The target is subunit B of the Na(+)-translocating NADH-quinone reductase from Alteromonadales, possibly just one domain of it.

Target sequence: MEVTMQLSEIKLAISQQTKHPTIISYADSNHYLLGVEDLRGNFYSVRNKAGKQLSLHSIKQAEVLLKQQGIHYAMIEIQTAYDEMIGNSSASHYHYRVEF

Starting minibinder: SDEEIAEIRRLLRALRDDPESVDLEKVVAFARRVVEKYGEFQTDLRVVEPAFEKGPRSAAIHMAIMLLNELLRELKARRANQ

Folding the sequences together gives this model.
Amino acid sequence: MEVTMQLSEIKLAISQQTKHPTIISYADSNHYLLGVEDLRGNFYSVRNKAGKQLSLHSIKQAEVLLKQQGIHYAMIEIQTAYDEMIGNSSASHYHYRVEF
Amino acid sequence: SDEEIAEIRRLLRALRDDPESVDLEKVVAFARRVVEKYGEFQTDLRVVEPAFEKGPRSAAIHMAIMLLNELLRELKARRANQ
């Protein structure tokens, strides 16, 4: 079963507090992804109306979408190729919480 | 303005080619000036600031690139509407 979600499903997905709203920026990308991340670090991305992974140009765009769903916080996750060059594991990616 | 677009392109090249030479505080200051000048821009610098203030330099460089690309898109969109 393919794990996909719509924007409207985020509030329910985080309601049991085993997942949190997450905005990810990957090193090889000039855009942000929006979704939820579980306690194991699995990311479940939101799809757009065309059924493709939702791709955003700013964290502010993600804030607006999350606020429309009644959500006023997110984790920001930054994954960089530079961290891998200095010996960091993928599990040591930089992340922080923002409230809005 | 065309000057702001040119500066962003210069900074993006510098960040790609020699990121350790770039003064990230000056990048953030430039971005703040642009955001304040154009009130319609939807950039929220407060949500990116922790990466510059507390993050490792690699995260700050990445976020500087993302921020500058965001501003470039906003400036180009503004020009298209004039």

Nothing here is measured in a lab: the structures are predicted, and every effect is called by computation.

The first step, D44F, is predicted to make the binder hold the target less well. Asp44, in the binder's third helix, lies against the target's Lys60 and Glu63. Phenylalanine removes a like-charge clash with Glu63 but finds no steady contact, perhaps because an aromatic ring suits this charged patch poorly. Hydrogen bonds gained elsewhere do not compensate, and the starting design stays.

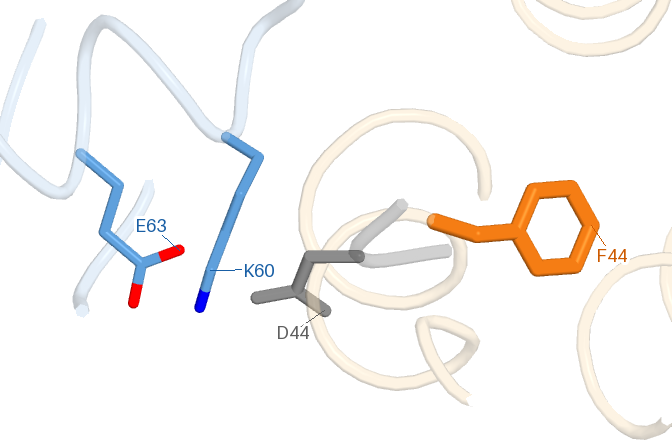
D44F beside the target's Lys60 and Glu63, with the old side chain gray, the new one orange and target residues blue. In every panel, a dashed line is a polar contact in that particular model; the description keeps to bonds found in a majority of the models.

Next come D44R and A59F, which together probably lower affinity a great deal, per the model. No reliable complex is predicted, so there are no new contacts to read. The binder's Ala59, in the fourth helix, had rested against the target's Ile78 and Tyr94, where a ring may not fit. Arginine at 44 could also be repelled by the target's Lys60.

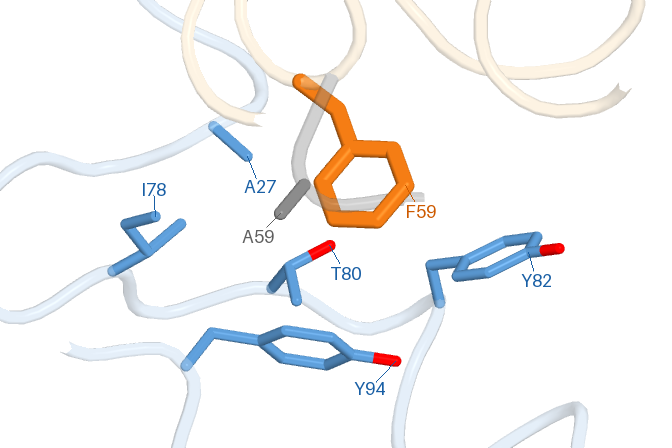
A59F with the target's Ile78, Thr80 and Tyr94.

In the variant pairing D44R with H62F, the predicted interaction is greatly weakened, again without a trustworthy pose. The binder's His62 hydrogen-bonds to the target's Ser25 and touches Ile78 and Thr80. A phenylalanine side chain cannot make that bond, but with Arg44 also present the blame cannot be assigned.

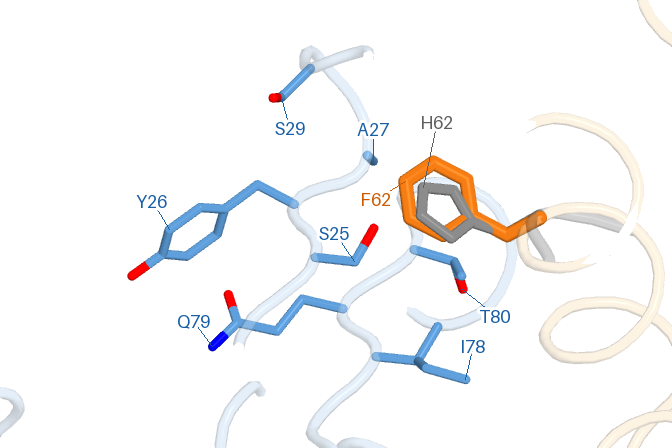
H62F, laid onto the earlier pose, near the target's Ser25, Ile78 and Thr80.

D44G with R73E makes for weaker predicted binding. Glycine only grazes the target's Ile59. In the binder's fourth helix, Arg73 had hydrogen-bonded to the target's His57, and the shorter, acidic glutamate keeps no lasting contact. The binder's Thr43 and Arg46 gain hydrogen bonds, but its Val47, Ala51 and Ala59 each lose some packing.

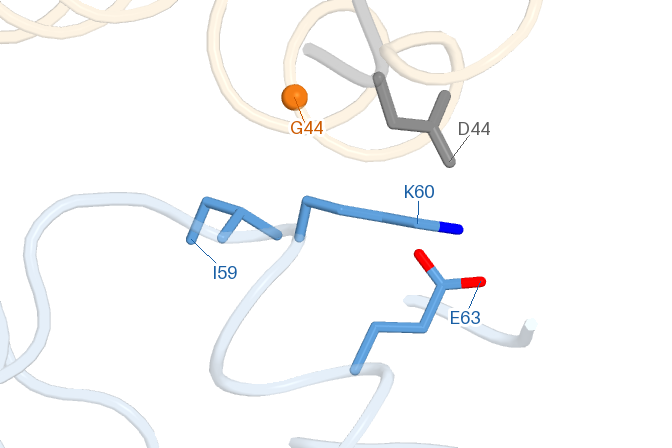
D44G with the target's Ile59, Lys60 and Glu63.

According to the model, P56A with A59L probably costs much of the affinity, and the binder is no longer placed with confidence. Its Pro56, in the loop between the third and fourth helices, had shared the target's Tyr94 with Ala59. Leucine may crowd that spot, or alanine may loosen the loop.

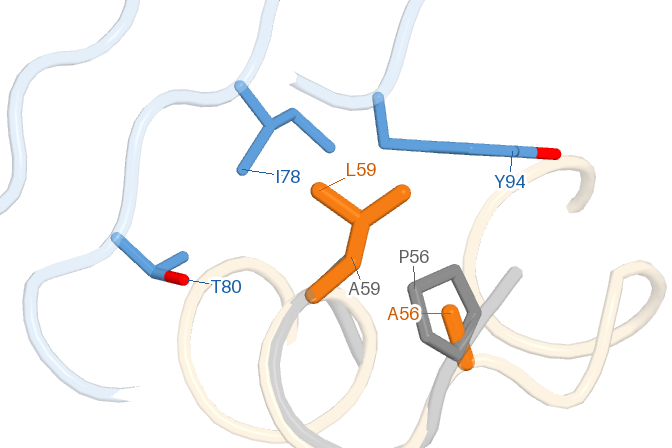
A59L and P56A, laid onto the earlier pose, by the target's Ile78, Thr80 and Tyr94.

With K54F and M66F, the modelled interaction is far weaker and the pose uncertain. The binder's Lys54, in the third helix, only brushed the target's Tyr94, while Met66, in the fourth, lay against Asn30, His31 and Tyr32. A rigid ring may fit there less easily than flexible methionine. The starting design remains the best so far.

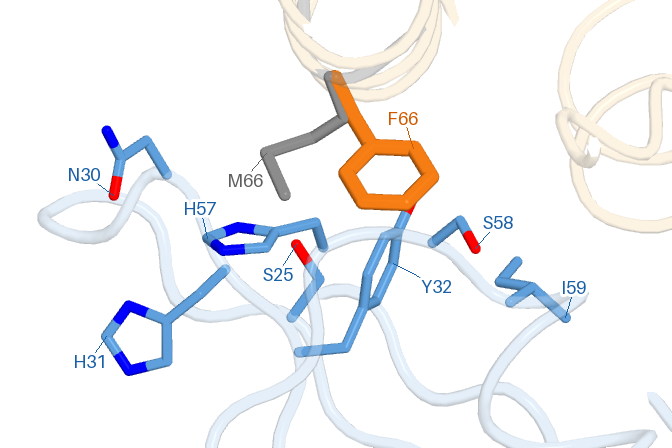
M66F, laid onto the earlier pose, near the target's Asn30, His31 and Tyr32.

A51N and H62K are predicted to make the design bind much worse, with no dependable pose. Asparagine brings a polar group to where the binder's Ala51, in the third helix, met the target's Tyr96. Lysine brings a charge to where His62 met the target's Ile78. Either could be costly to bury.

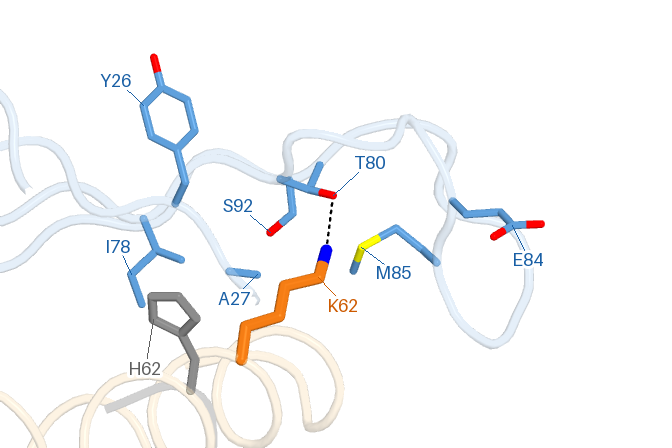
H62K with the target's Tyr26, Ala27, Ile78 and Thr80.

Per the model, M66A probably raises affinity. Alanine gives up methionine's contacts with the target's Asn30, His31 and Tyr32 and touches Ser29 instead. The binder's His62 gains a hydrogen bond to the backbone of the target's Tyr26 and packs against Ala27, while Val47 reaches the target's Ile76. A smaller side chain seems to let the helix settle more favorably. This becomes the best design so far.

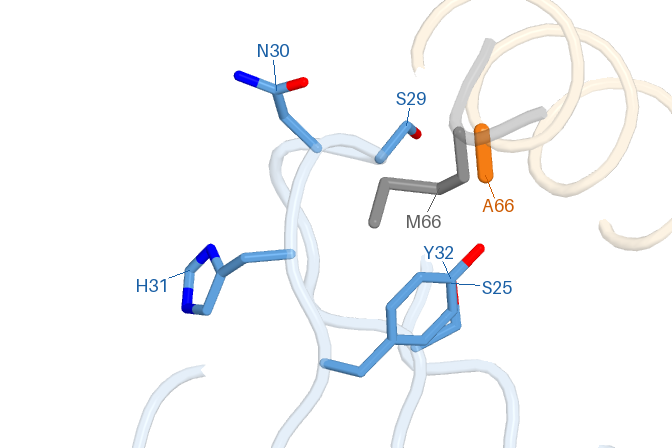
M66A with the target's Ser29, Asn30, His31 and Tyr32.

In the variant carrying I65D and R73Y, the predicted interaction is sharply weakened. The binder's Ile65, in the fourth helix, touched the target's Ser29, and aspartate does not. Tyr73 still leans on the target's His57 but lacks the hydrogen bond that arginine now makes to Asn30. The binder's His62 also loses its bonds to the target's Ser29 and Tyr26 backbone, which suggests that the disturbance spreads along the helix.

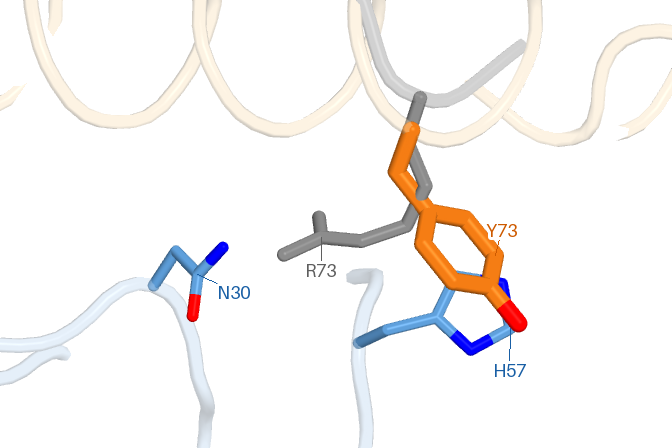
R73Y with the target's Asn30 and His57.

S58E with M63K makes predicted binding much worse and leaves the pose unresolved. Both sit in the binder's fourth helix, where Ser58 hardly reached the target's Thr80 but Met63 packed against Ile78. A charge on that hydrophobic contact is the likelier problem, though the pair cannot be separated.

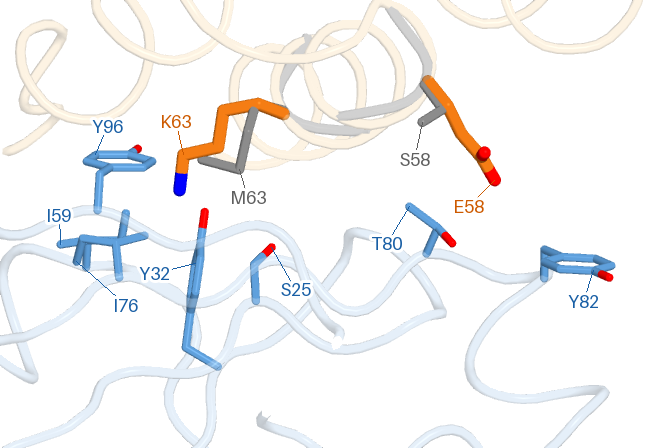
M63K and S58E, laid onto the earlier pose, near the target's Tyr32, Ile76 and Thr80.

The model suggests that V47A with A59L greatly lowers affinity, and it offers no convincing pose. The binder's Val47, in the third helix, packs against the target's Ile59, Ile76 and Val98, a hydrophobic cluster that alanine would fill less well. Leu59 again appears in a losing pair, consistent with limited room there.

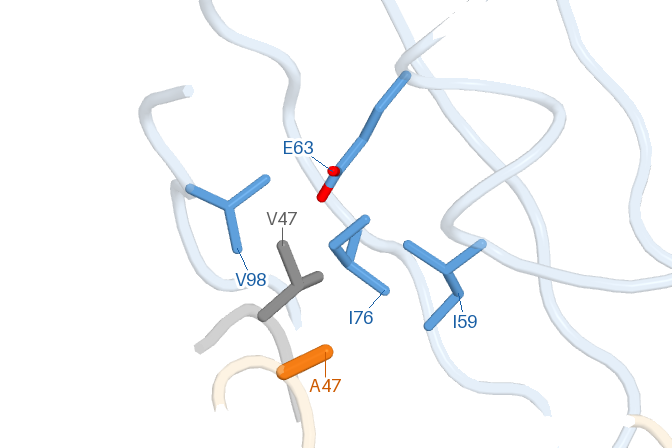
V47A with the target's Ile59, Ile76 and Val98.

In the variant combining P50A and P56L, the predicted interaction is strengthened, and the binder shifts on the target. Ala50, in the third helix, keeps proline's contact with the target's Tyr96, and Leu56 extends from the target's Tyr94 to Thr80 and Glu84. The binder's Glu40 now forms a salt bridge with the target's Lys60, Phe41 packs nearby, and Asp44 escapes the repulsion from Glu63. Val47 loses its links to the target's Tyr96 and Val98. Removing the prolines may free the backbone to adopt this fit. Both changes are carried forward.

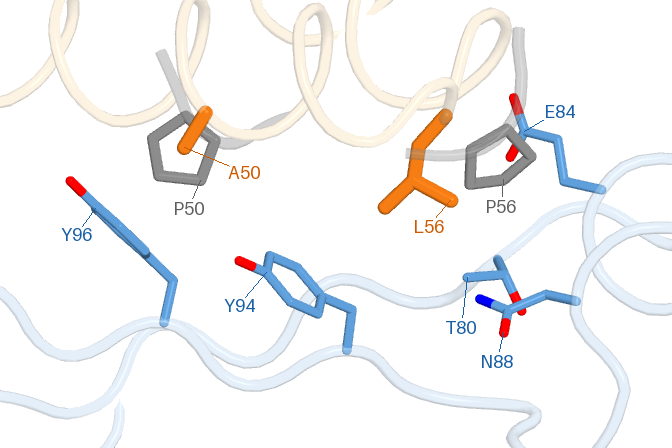
P56L and P50A, with the old binder laid onto the new pose, by the target's Thr80, Glu84, Tyr94 and Tyr96.

H62S makes no real difference to predicted binding. Histidine touched the target's Ala27 and hydrogen-bonded to its backbone, and serine bonds to the backbone of Asp28 instead. One polar contact apparently substitutes for another in this pose. The best design so far keeps His62.

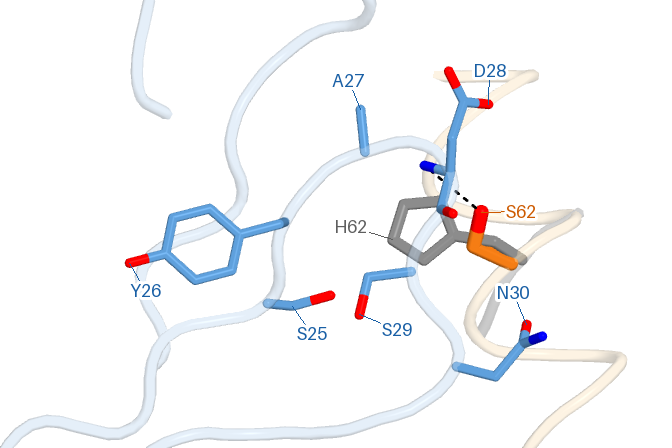
H62S with the target's Ala27 and Asp28.

Per the model, A50H with S58D probably boosts affinity. Where alanine touched only the target's Tyr96, histidine packs against both Tyr94 and Tyr96 and hydrogen-bonds to Tyr94, as suits a ring that is both aromatic and polar. The binder's Val47 and Ala51 also engage that Tyr94. Asp58 has no steady contact, and the hold of the binder's residues 56 to 58 on the target's Glu84 is lost. The contacts point to histidine, but neither change is tested alone, and both are kept.

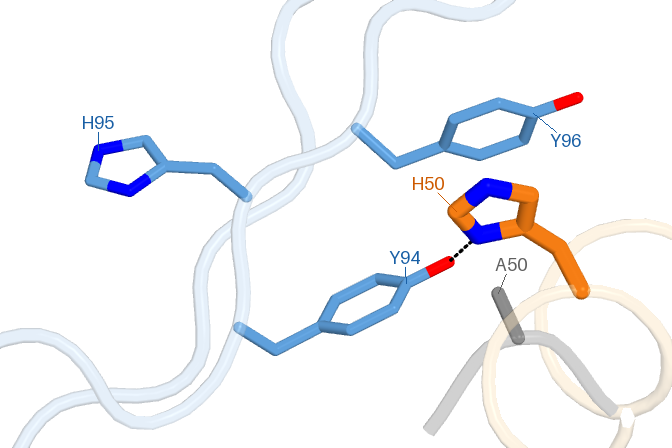
A50H with the target's Tyr94, His95 and Tyr96.

With E40Y and A51D, the modelled interaction is much weaker and no pose is reliable. Tyrosine cannot maintain the salt bridge from the binder's loop residue Glu40 to the target's Lys60. Aspartate puts a charge where Ala51 packed against the target's Tyr94. Either could account for the loss.

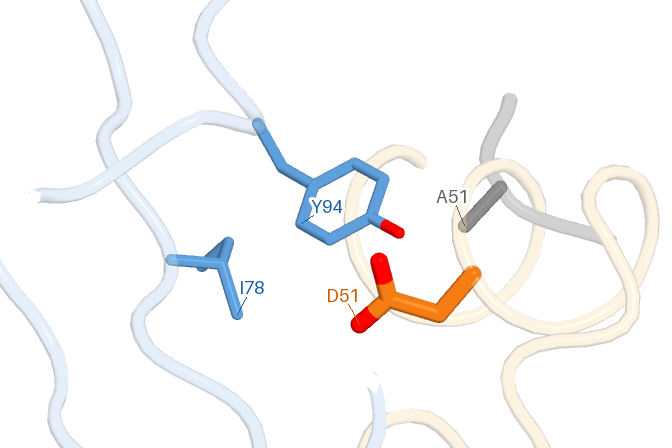
A51D with the target's Ile78 and Tyr94.

H50P with D58S is predicted to make the design bind far worse, without a credible pose. Proline gives up histidine's hydrogen bond to the target's Tyr94, while Asp58 has no steady contact to lose. This variant differs from the earlier, well-placed P50A and P56L design only at binder position 50, which implicates proline. The starting design tolerates Pro50, so the cost seems to depend on having Leu56.

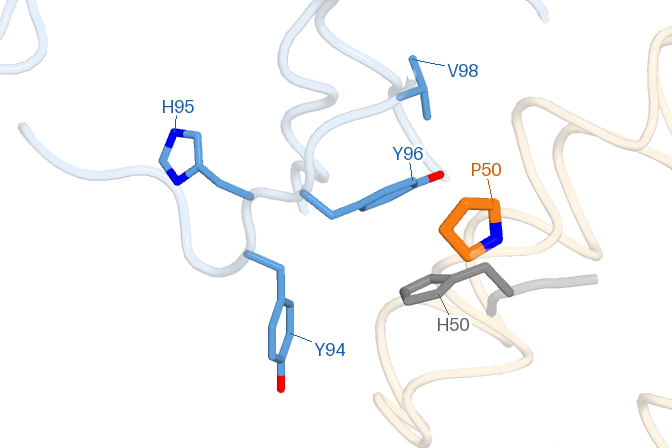
H50P with the target's Tyr94, Tyr96 and Val98.

H62N with M63W probably lowers affinity sharply, according to the model. Asparagine keeps the bond to the backbone of the target's Ala27 but loses Ser25 and Ile78. Tryptophan bonds to that Ser25 and touches Tyr32, Ile76 and Ile78, yet gives up methionine's contact with Tyr94. The binder's Val47 also loses the target's Tyr94, and Phe41 loses the target's Ser58. The large ring may gain local contacts at the expense of the overall fit.

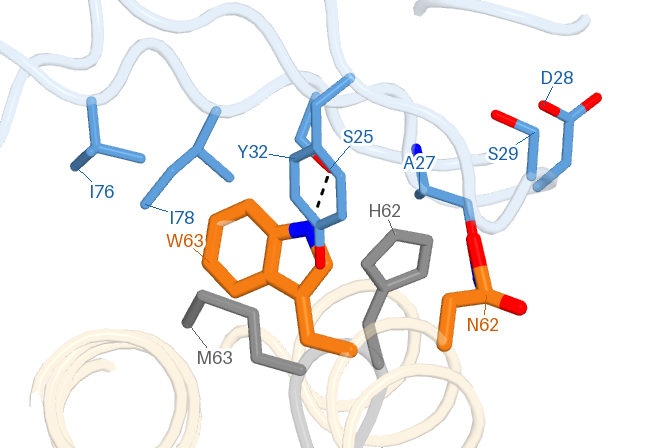
H62N and M63W with the target's Ser25, Ala27, Tyr32, Ile76 and Ile78.

The best design overall carries P50H, P56L, S58D and M66A. It has a confidently modelled interface and is predicted to bind far better than the start.

Final sequence: SDEEIAEIRRLLRALRDDPESVDLEKVVAFARRVVEKYGEFQTDLRVVEHAFEKGLRDAAIHMAIALLNELLRELKARRANQ

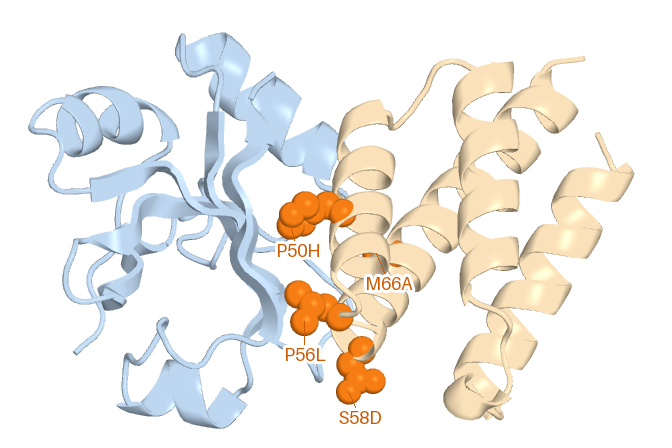
The final complex, with the target pale blue, the binder pale orange and side chains that differ from the start as orange spheres.

The predictions favor a binder gathered around the target's Tyr94 and the hydrophobic Ile59, Ile76 and Ile78. On the binder, that means valine at 47, histidine at 50, leucine at 56, methionine at 63, and small alanines at 51 and 59. Alanine is also preferred to methionine at 66, near the target's Tyr32. Polar contacts complete the interface: the binder's Glu40 pairs with the target's Lys60, Asp44 bonds to the backbone of Ile59 and Lys60, and histidine or serine at 62 bonds to the loop around Ala27.

The predictions disfavor phenylalanine at binder position 44 and proline at 50 alongside Leu56. Bulk at 59, 63 or 66, charge at 51 or 63, and replacing Glu40 or Arg73 also look unfavorable, though that evidence comes only from paired changes.